# A helical minibinder against GreA

The target is transcription elongation factor GreA from Myxococcia.

Target sequence: MKHRCKDNREKSTMSKRLTPKGYRLLKAEYENLLHVERPKVVRGITNAAAEGDRSENAEYIYGKKHLREIDKRLQYLAQLLKEVQVICLEHRLQSTVSFGHTVVVKDDQDEFRSFRIVGEGETEFHDRAISERSPVAKALLGKRIGDIVEIVRPKGVWEVEICELLNSVDRDQ

Starting binder sequence: NLERLFEIYHQLFFARVDAHNRFLELMEEEEEREEEEGEDGEAREERQRARRRFREMVRAFFDRYRDVRRRYLESQ

The predicted pose of the binder on its target:
């Protein structure tokens, strides 16, 4: 199923957002679990059940556990992908921090750091990614280049200046 | 062509920040090793000097980048 990319001008609400790369990878995981892994595990359970006492068969017990894990992941992915907005960044220069941007900040020790703001559930697919729901991302979203931002974290307050925004373009494989 | 110059500086600045972040990650790993194996004072001082020099280089490039960005935006 094809998702149309949406303009980054859309305001964040209760909708879940993903990068194009994140959507493709999570959708691929869903399809693989549903059509490949789950049937394989089900067949393994059936074969193990034919070998005797189910309560003491290690293959049967592990198979049932694995099936529950697969079904839990499938339920999560189905809910995530059902109402997700796939956000494509424009290639033009922008000065306001938006979903999908890589944000370069300078902290109070003059150290430069960068973060990419992405969807919950896809952070592992990107370098230096943070979820849009994280304290750092929440403090940065909607701010402009040049703003000094206080980021309240569990470990304390971190003050940074927003130095630049980079449009990270997901590459299509 | 000021637009092309700006685009080049923008890409170079990001690449420099990325390299700096990788350098900081390596420094943190070395600090963890030293806590477990004991410290070499000379090595620690050398790492701190390298960290400061790297930071100064990124800052200097950022200042040049901001000047180019300002000129580009004013030309619009």
């Amino acid at each position: 199923m094809k998702h149309r990319c949406k303009d980054n001008r859309e305001k964040s609400t209760m909708s879940k957002r993903l990068t194009p790369k994140g959507y493709r990878l999570l959708k691929a995981e869903y399809e693989n679990l549903l059509h490949v892994e789950r049937p394989k595990v089900v067949r393994g359970i059936t074969n193990a059940a034919a070998e005797g006492d189910r309560s003491e068969n290690a293959e049967y017990i592990y198979g049932k556990k694995h099936l529950r894990e697969i079904d839990k992941r499938l339920q999560y992915l189905a809910q995530l992908l059902k109402e997700v907005q796939v956000i494509c960044l424009e290639h033009r220069l922008q000065s306001t921090v938006s979903f999908g941007h890589t944000v370069v900040v300078k902290d109070d020790q003059d150290e430069f750091r960068s973060f990419r703001i992405v969807g919950e559930g896809e952070t592992e697919f990107h370098d230096r990614a943070i979820s849009e729901r994280s304290p750092v991302a929440k403090a940065l979203l909607g701010k402009r280049i040049g703003d000094i931002v206080e980021i309240v974290r569990p470990k304390g307050v971190w003050e940074v200046e927003i130095c630049e925004l980079l449009n990270s373009v997901d590459r299509d494989q | 062509n000021l637009e092309r110059l700006f685009e080049i500086y923008h890409q170079l600045f990001f690449a420099r920040v990325d390299a700096h972040n990788r350098f900081l990650e390596l420094m943190e790993e070395e600090e963890e090793r030293e806590e477990e194996e004991g410290e070499d004072g000379e090595a620690r001082e050398e790492r701190q000097r390298a960290r400061r020099r790297f930071r100064e280089m990124v800052r200097a490039f950022f200042d040049r980048y901001r000047d180019v960005r300002r000129r580009y935006l004013e030309s619009q």

All structures and effects described here come from computation, so they are predictions that no experiment has checked.

## The hydrophobic contacts and their polar border

The first mutant changes F to I at binder position 13. Compared with the parent sequence, here the starting binder, it shows a predicted loss of affinity. F13, on helix 1, lies against the target's V104, F112 and E164. The mutant has no reliable placement on the target, perhaps because a shorter, branched side chain cannot replace the flat ring.

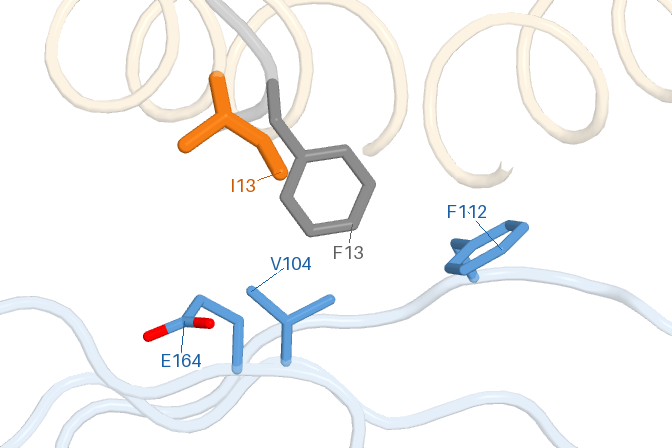
F to I at position 13, overlaid on the parent's pose near target V104, F112 and E164, with the old side chain gray, the new one orange and target residues blue. Only one of the repeated predictions is pictured each time, with dashes for its possible hydrogen bonds; the text follows the consensus of the predictions, so the two can differ.

The mutant with Y to W at position 72 is a weaker predicted binder than the parent sequence. On helix 2, Y72 rests against the target's L93, which tryptophan only grazes, and binder F13 also loses contact with target F112. The larger ring seems to fit less well.

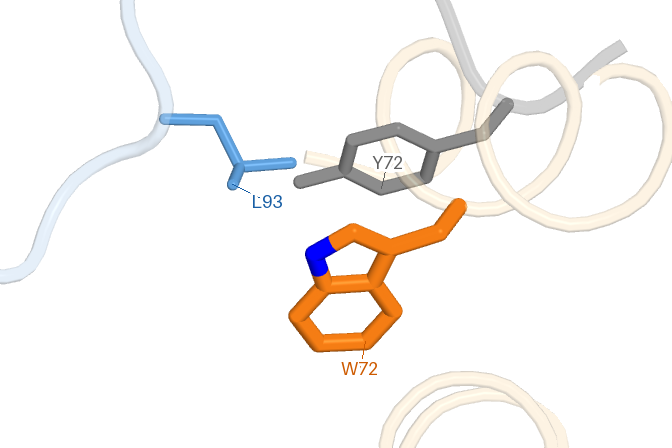
Y to W at position 72, beside target L93.

Combining V to P at position 17, N to A at position 21 and R to K at position 51 probably makes binding worse. In the parent, V17 touches target V104 and F112, N21 touches R113 and R128, and R51 forms a salt bridge with E111. The mutant cannot be placed with confidence. Proline disrupts helices and is a natural suspect, but the three effects are not separated.

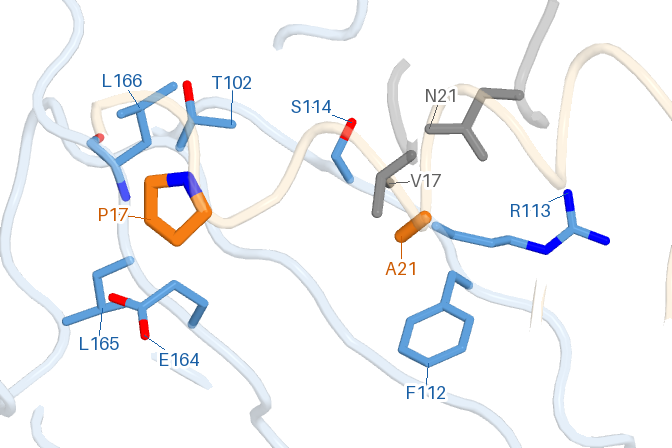
V to P at position 17 and N to A at position 21, overlaid on the parent's pose near target F112, R113 and S114.

With F to Y at position 13, predicted affinity falls sharply. The contacts of F13 with target V104, F112 and E164 again give way to an uncertain pose. Tyrosine adds only a hydroxyl, which suggests that this site has little room for extra length or polarity.

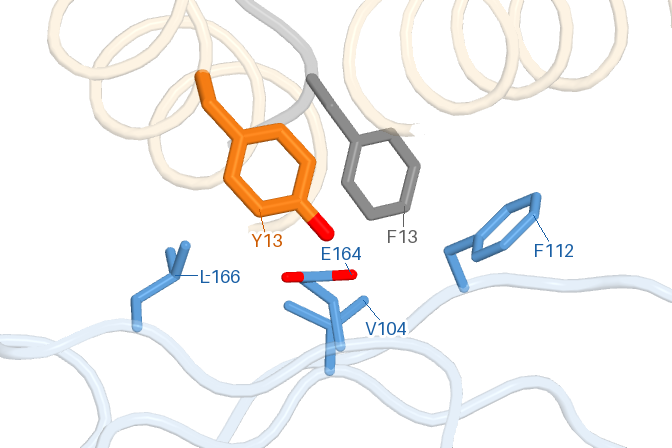
F to Y at position 13, near target V104, F112, E164 and L166.

Compared with the parent sequence, the binder carrying R to E at position 59 shows essentially no change in predicted affinity. R59, on helix 2, forms a salt bridge with target D110. Glutamate pairs with target K106 instead and touches F112, while binder F13 loses its F112 contact. One ion pair may compensate for the other. The mutation is not kept.

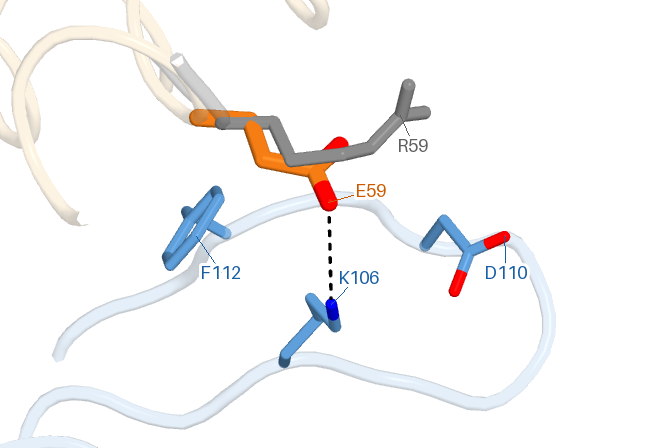
R to E at position 59, with target K106, D110 and F112.

## The target strand around F112

The mutant with H to S at position 20 is a stronger predicted binder and becomes the parent sequence. Histidine on helix 1 simply rests against target F112, whereas serine keeps that contact and adds a hydrogen bond to the F112 backbone. That bond plausibly outweighs two lost contacts, binder F14 with target T102 and binder V17 with target F112.

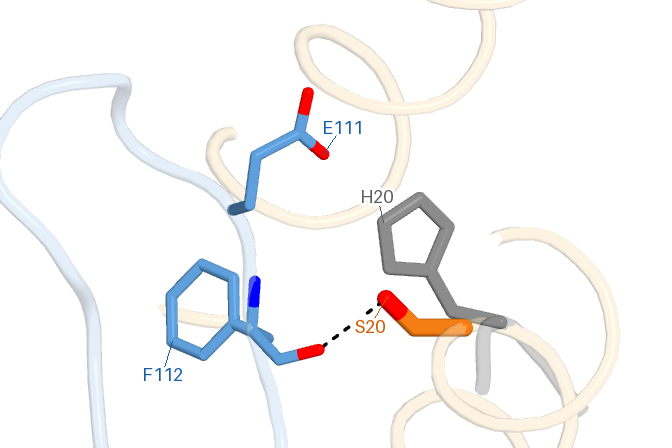
H to S at position 20, near target E111 and F112.

Together, S to W at position 20, N to Q at position 21 and L to N at position 24 probably improve binding, and all three are carried forward. W20 retains both interactions with target F112, so this position does not require a small side chain. Q21 keeps asparagine's hydrogen bonds to target S114 and its contacts with R113 and R128, and now also lies against S114. N24 gives up leucine's contacts with target E111 and R113.

Elsewhere, binder F62 gains target K106, and binder R51 no longer sits near the like charge of target R113. Binder R55 loses a hydrogen bond to target Q109, and binder R69 loses some packing against E164. With so much shifting, no single mutation can take the credit.

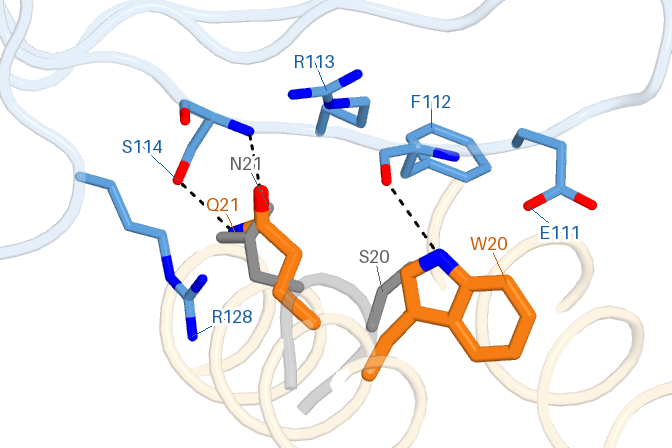
S to W at position 20 and N to Q at position 21, along target E111, F112, R113, S114 and R128.

Under V to T at position 58, computed affinity moves downward. Both side chains touch target F112 from helix 2, and binder W20 even gains a contact with target E111. Threonine has valine's shape but replaces a methyl with a hydroxyl, which is probably a poorer neighbour for the aromatic ring.

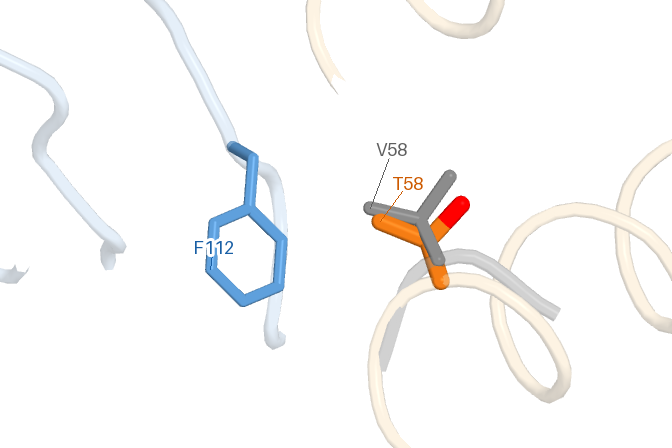
V to T at position 58, against target F112.

## The binder's surrounding framework

Relative to the parent sequence, E to A at position 45 brings no real change in predicted affinity and is not retained. Neither residue at this helix 2 position has a lasting contact with the target, so the charge appears dispensable.

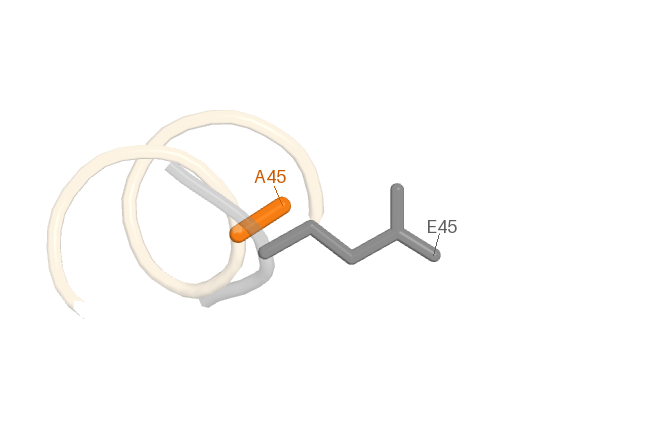
E to A at position 45, with no target residue close enough to draw.

The mutant with Y to M at position 9 is predicted to be a stronger binder, and it becomes the parent sequence. Neither side chain on helix 1 touches the target consistently, so the contacts do not explain the gain.

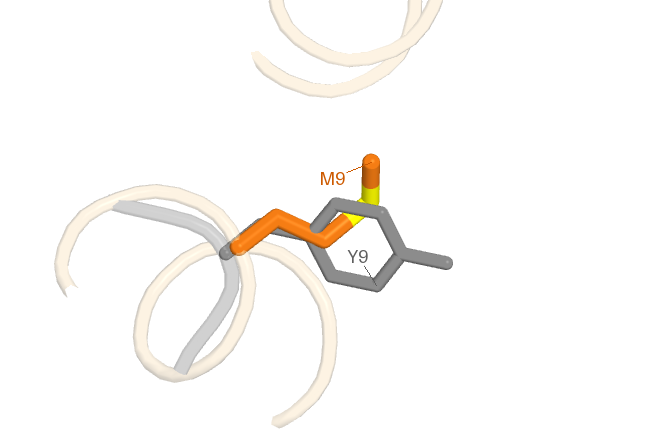
Y to M at position 9, with no target residue near enough to show.

With A to G at position 60, the binder probably binds about equally well, and the parent sequence stays. This helix 2 position has no stable target contact before or after. Glycine tends to loosen helices, and binder R55 stops packing against target E111, but no clear cost appears.

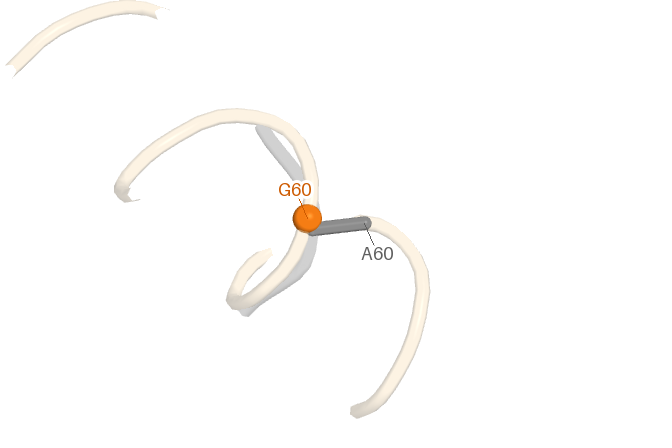
A to G at position 60, with no target residue within drawing range.

## The strand surface and neighbouring loops

Under F to L at position 14, R to K at position 22 and R to L at position 51, predicted affinity drops steeply. F14 spans target T102, V104, E164, L165 and L166, whereas leucine reaches only L166. K22 loses arginine's salt bridge to target D127 and scarcely reaches R128, and L51 loses the bridge to E111. Binder F62 also leaves target K106, while binder R66 comes near that like charge. Reduced nonpolar cover and lost ion pairs could both contribute.

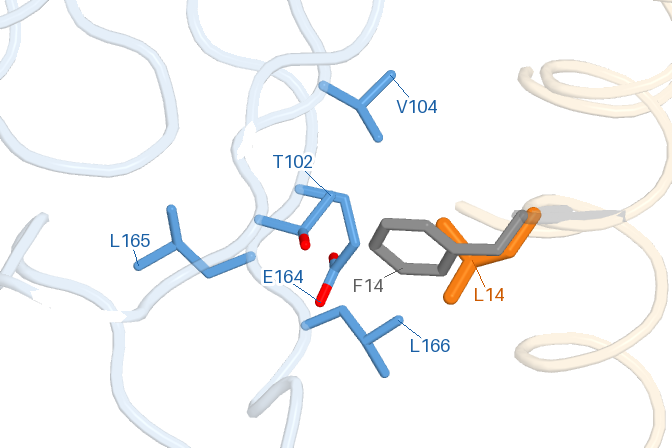
F to L at position 14, facing target T102, V104, E164, L165 and L166.

Compared with the parent sequence, the binder carrying Q to N at position 21 shows a loss of computed affinity. Asparagine keeps one hydrogen bond to target S114 and the R128 contact, but loses the S114 backbone bond and the packing against R113 and S114. This reversal isolates one of the earlier three mutations: in the present sequence, glutamine's extra methylene seems to supply useful reach.

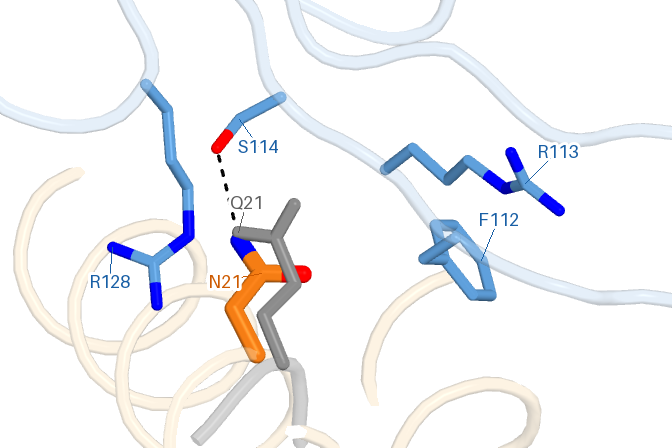
Q to N at position 21, near target F112, R113, S114 and R128.

The mutant combining F to M at position 13, R to L at position 59 and Y to R at position 65 is a far weaker predicted binder. In the parent, F13 contacts target V104, F112, C163 and E164, R59 pairs with D110, and Y65 hydrogen-bonds to E164. No dependable pose emerges for the mutant. The result fits the earlier sensitivity of position 13, although the other mutations may share the blame.

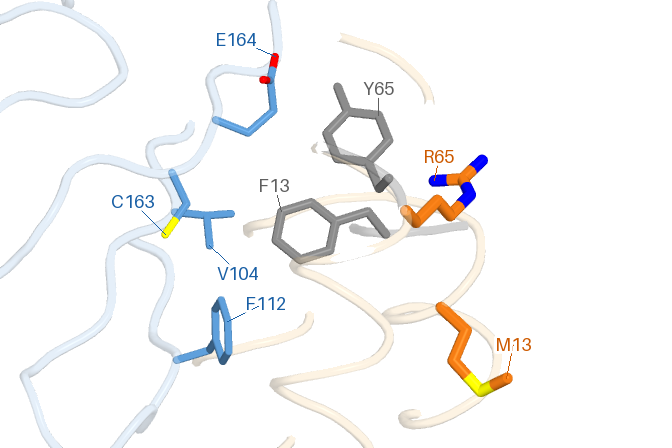
F to M at position 13 and Y to R at position 65, overlaid on the parent's pose near target V104, F112, C163 and E164.

## Along and beyond the face of helix 1

The mutant with R to F at position 16 probably binds about as well as the parent sequence and is not adopted. Neither residue engages the target steadily, so the ring apparently finds no surface to cover. Binder R59 moves near the like charge of target K106, and binder R55 loses packing against E111, without evident penalty.

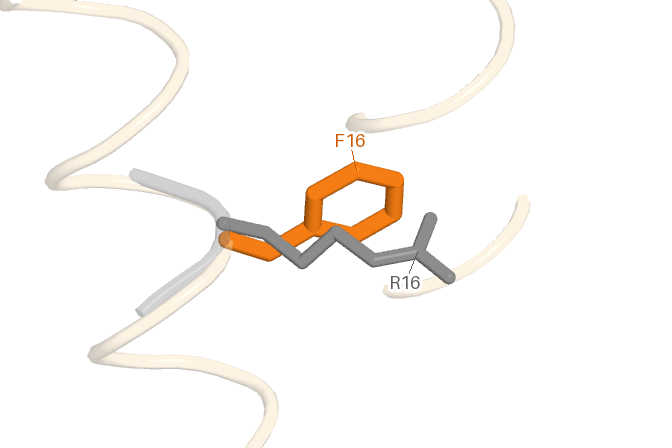
R to F at position 16, with no target residue close enough to draw.

With H to V at position 10, predicted affinity declines. Histidine lies against target E164, whereas valine only brushes E164 and L166. A new contact between binder V17 and target R113 does not make up the difference. Valine is probably too short here, and it also suits helices less well.

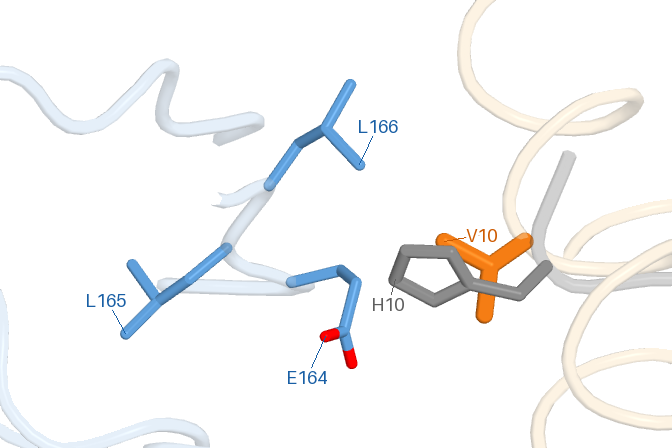
H to V at position 10, near target E164, L165 and L166.

Against the parent sequence, E to D at position 28 leaves predicted affinity about unchanged and is not kept. Neither acid has a persistent target contact. Two salt bridges disappear elsewhere, binder R51 to target E111 and binder R66 to target E161, suggesting that these pairs contribute little.

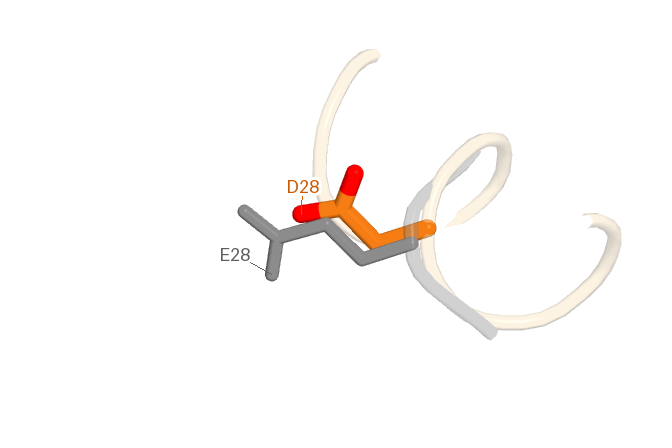
E to D at position 28, with no target residue near enough to show.

The mutant with F to A at position 6, Q to Y at position 21 and R to Y at position 59 is predicted to be a much weaker binder. The mutations remove the ring that meets target L93, the amide that bonds to S114 and the charge that pairs with D110. The resulting pose is uncertain, and the loss cannot be assigned to any one of them.

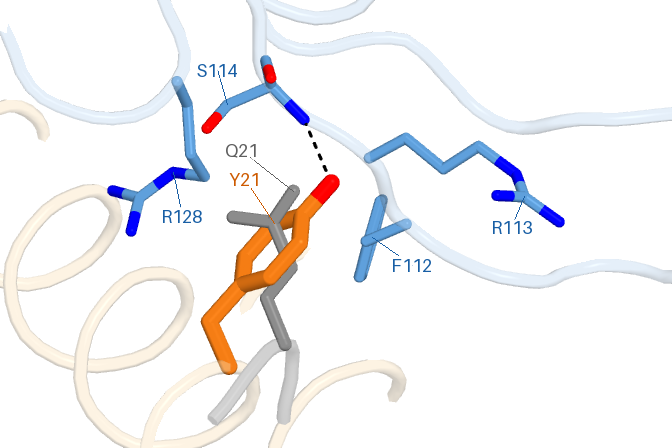
Q to Y at position 21, near target F112, R113, S114 and R128.

## The interface as a whole

The best design carries Y to M at position 9, H to W at position 20, N to Q at position 21 and L to N at position 24. It is predicted to bind far better than the starting binder, with a confidently modelled interface.

Final binder sequence: NLERLFEIMHQLFFARVDAWQRFNELMEEEEEREEEEGEDGEAREERQRARRRFREMVRAFFDRYRDVRRRYLESQ

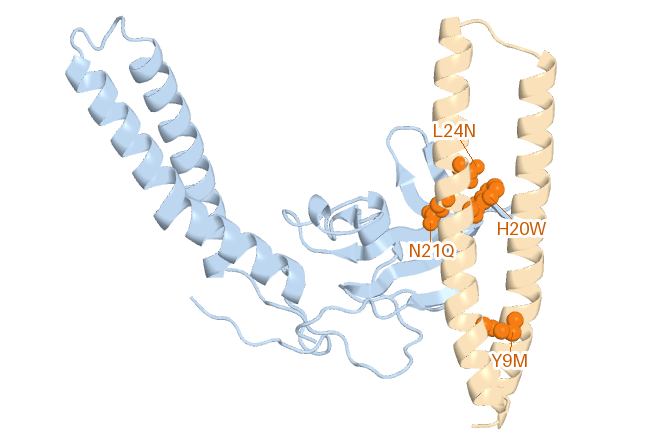
The final complex, with the target pale blue, the binder pale orange and side chains that differ from the start as orange spheres.

The predictions favor nonpolar cover of the target's strand surface around V104, F112, C163 and L166, supplied by binder F13, F14, V17, V58 and F62. Position 13 prefers phenylalanine to the alternatives tried, and position 58 prefers valine to threonine. At the edges, H10 against target E164 and Y72 fare better than their replacements.

They also favor hydrogen bonds to the target's backbone: serine or tryptophan at binder position 20 reaches F112, and glutamine at position 21 reaches S114. The surrounding salt bridges look more negotiable, and position 59 accepts either charge. Methionine at position 9 is favored for reasons the contacts leave open.

The changes to avoid, on these predictions, are hydroxyls in the nonpolar centre, shorter side chains at positions 10 and 21, and a larger ring at position 72. Proline at position 17 and leucine at position 14 are also suspect, though each is tested only alongside other mutations.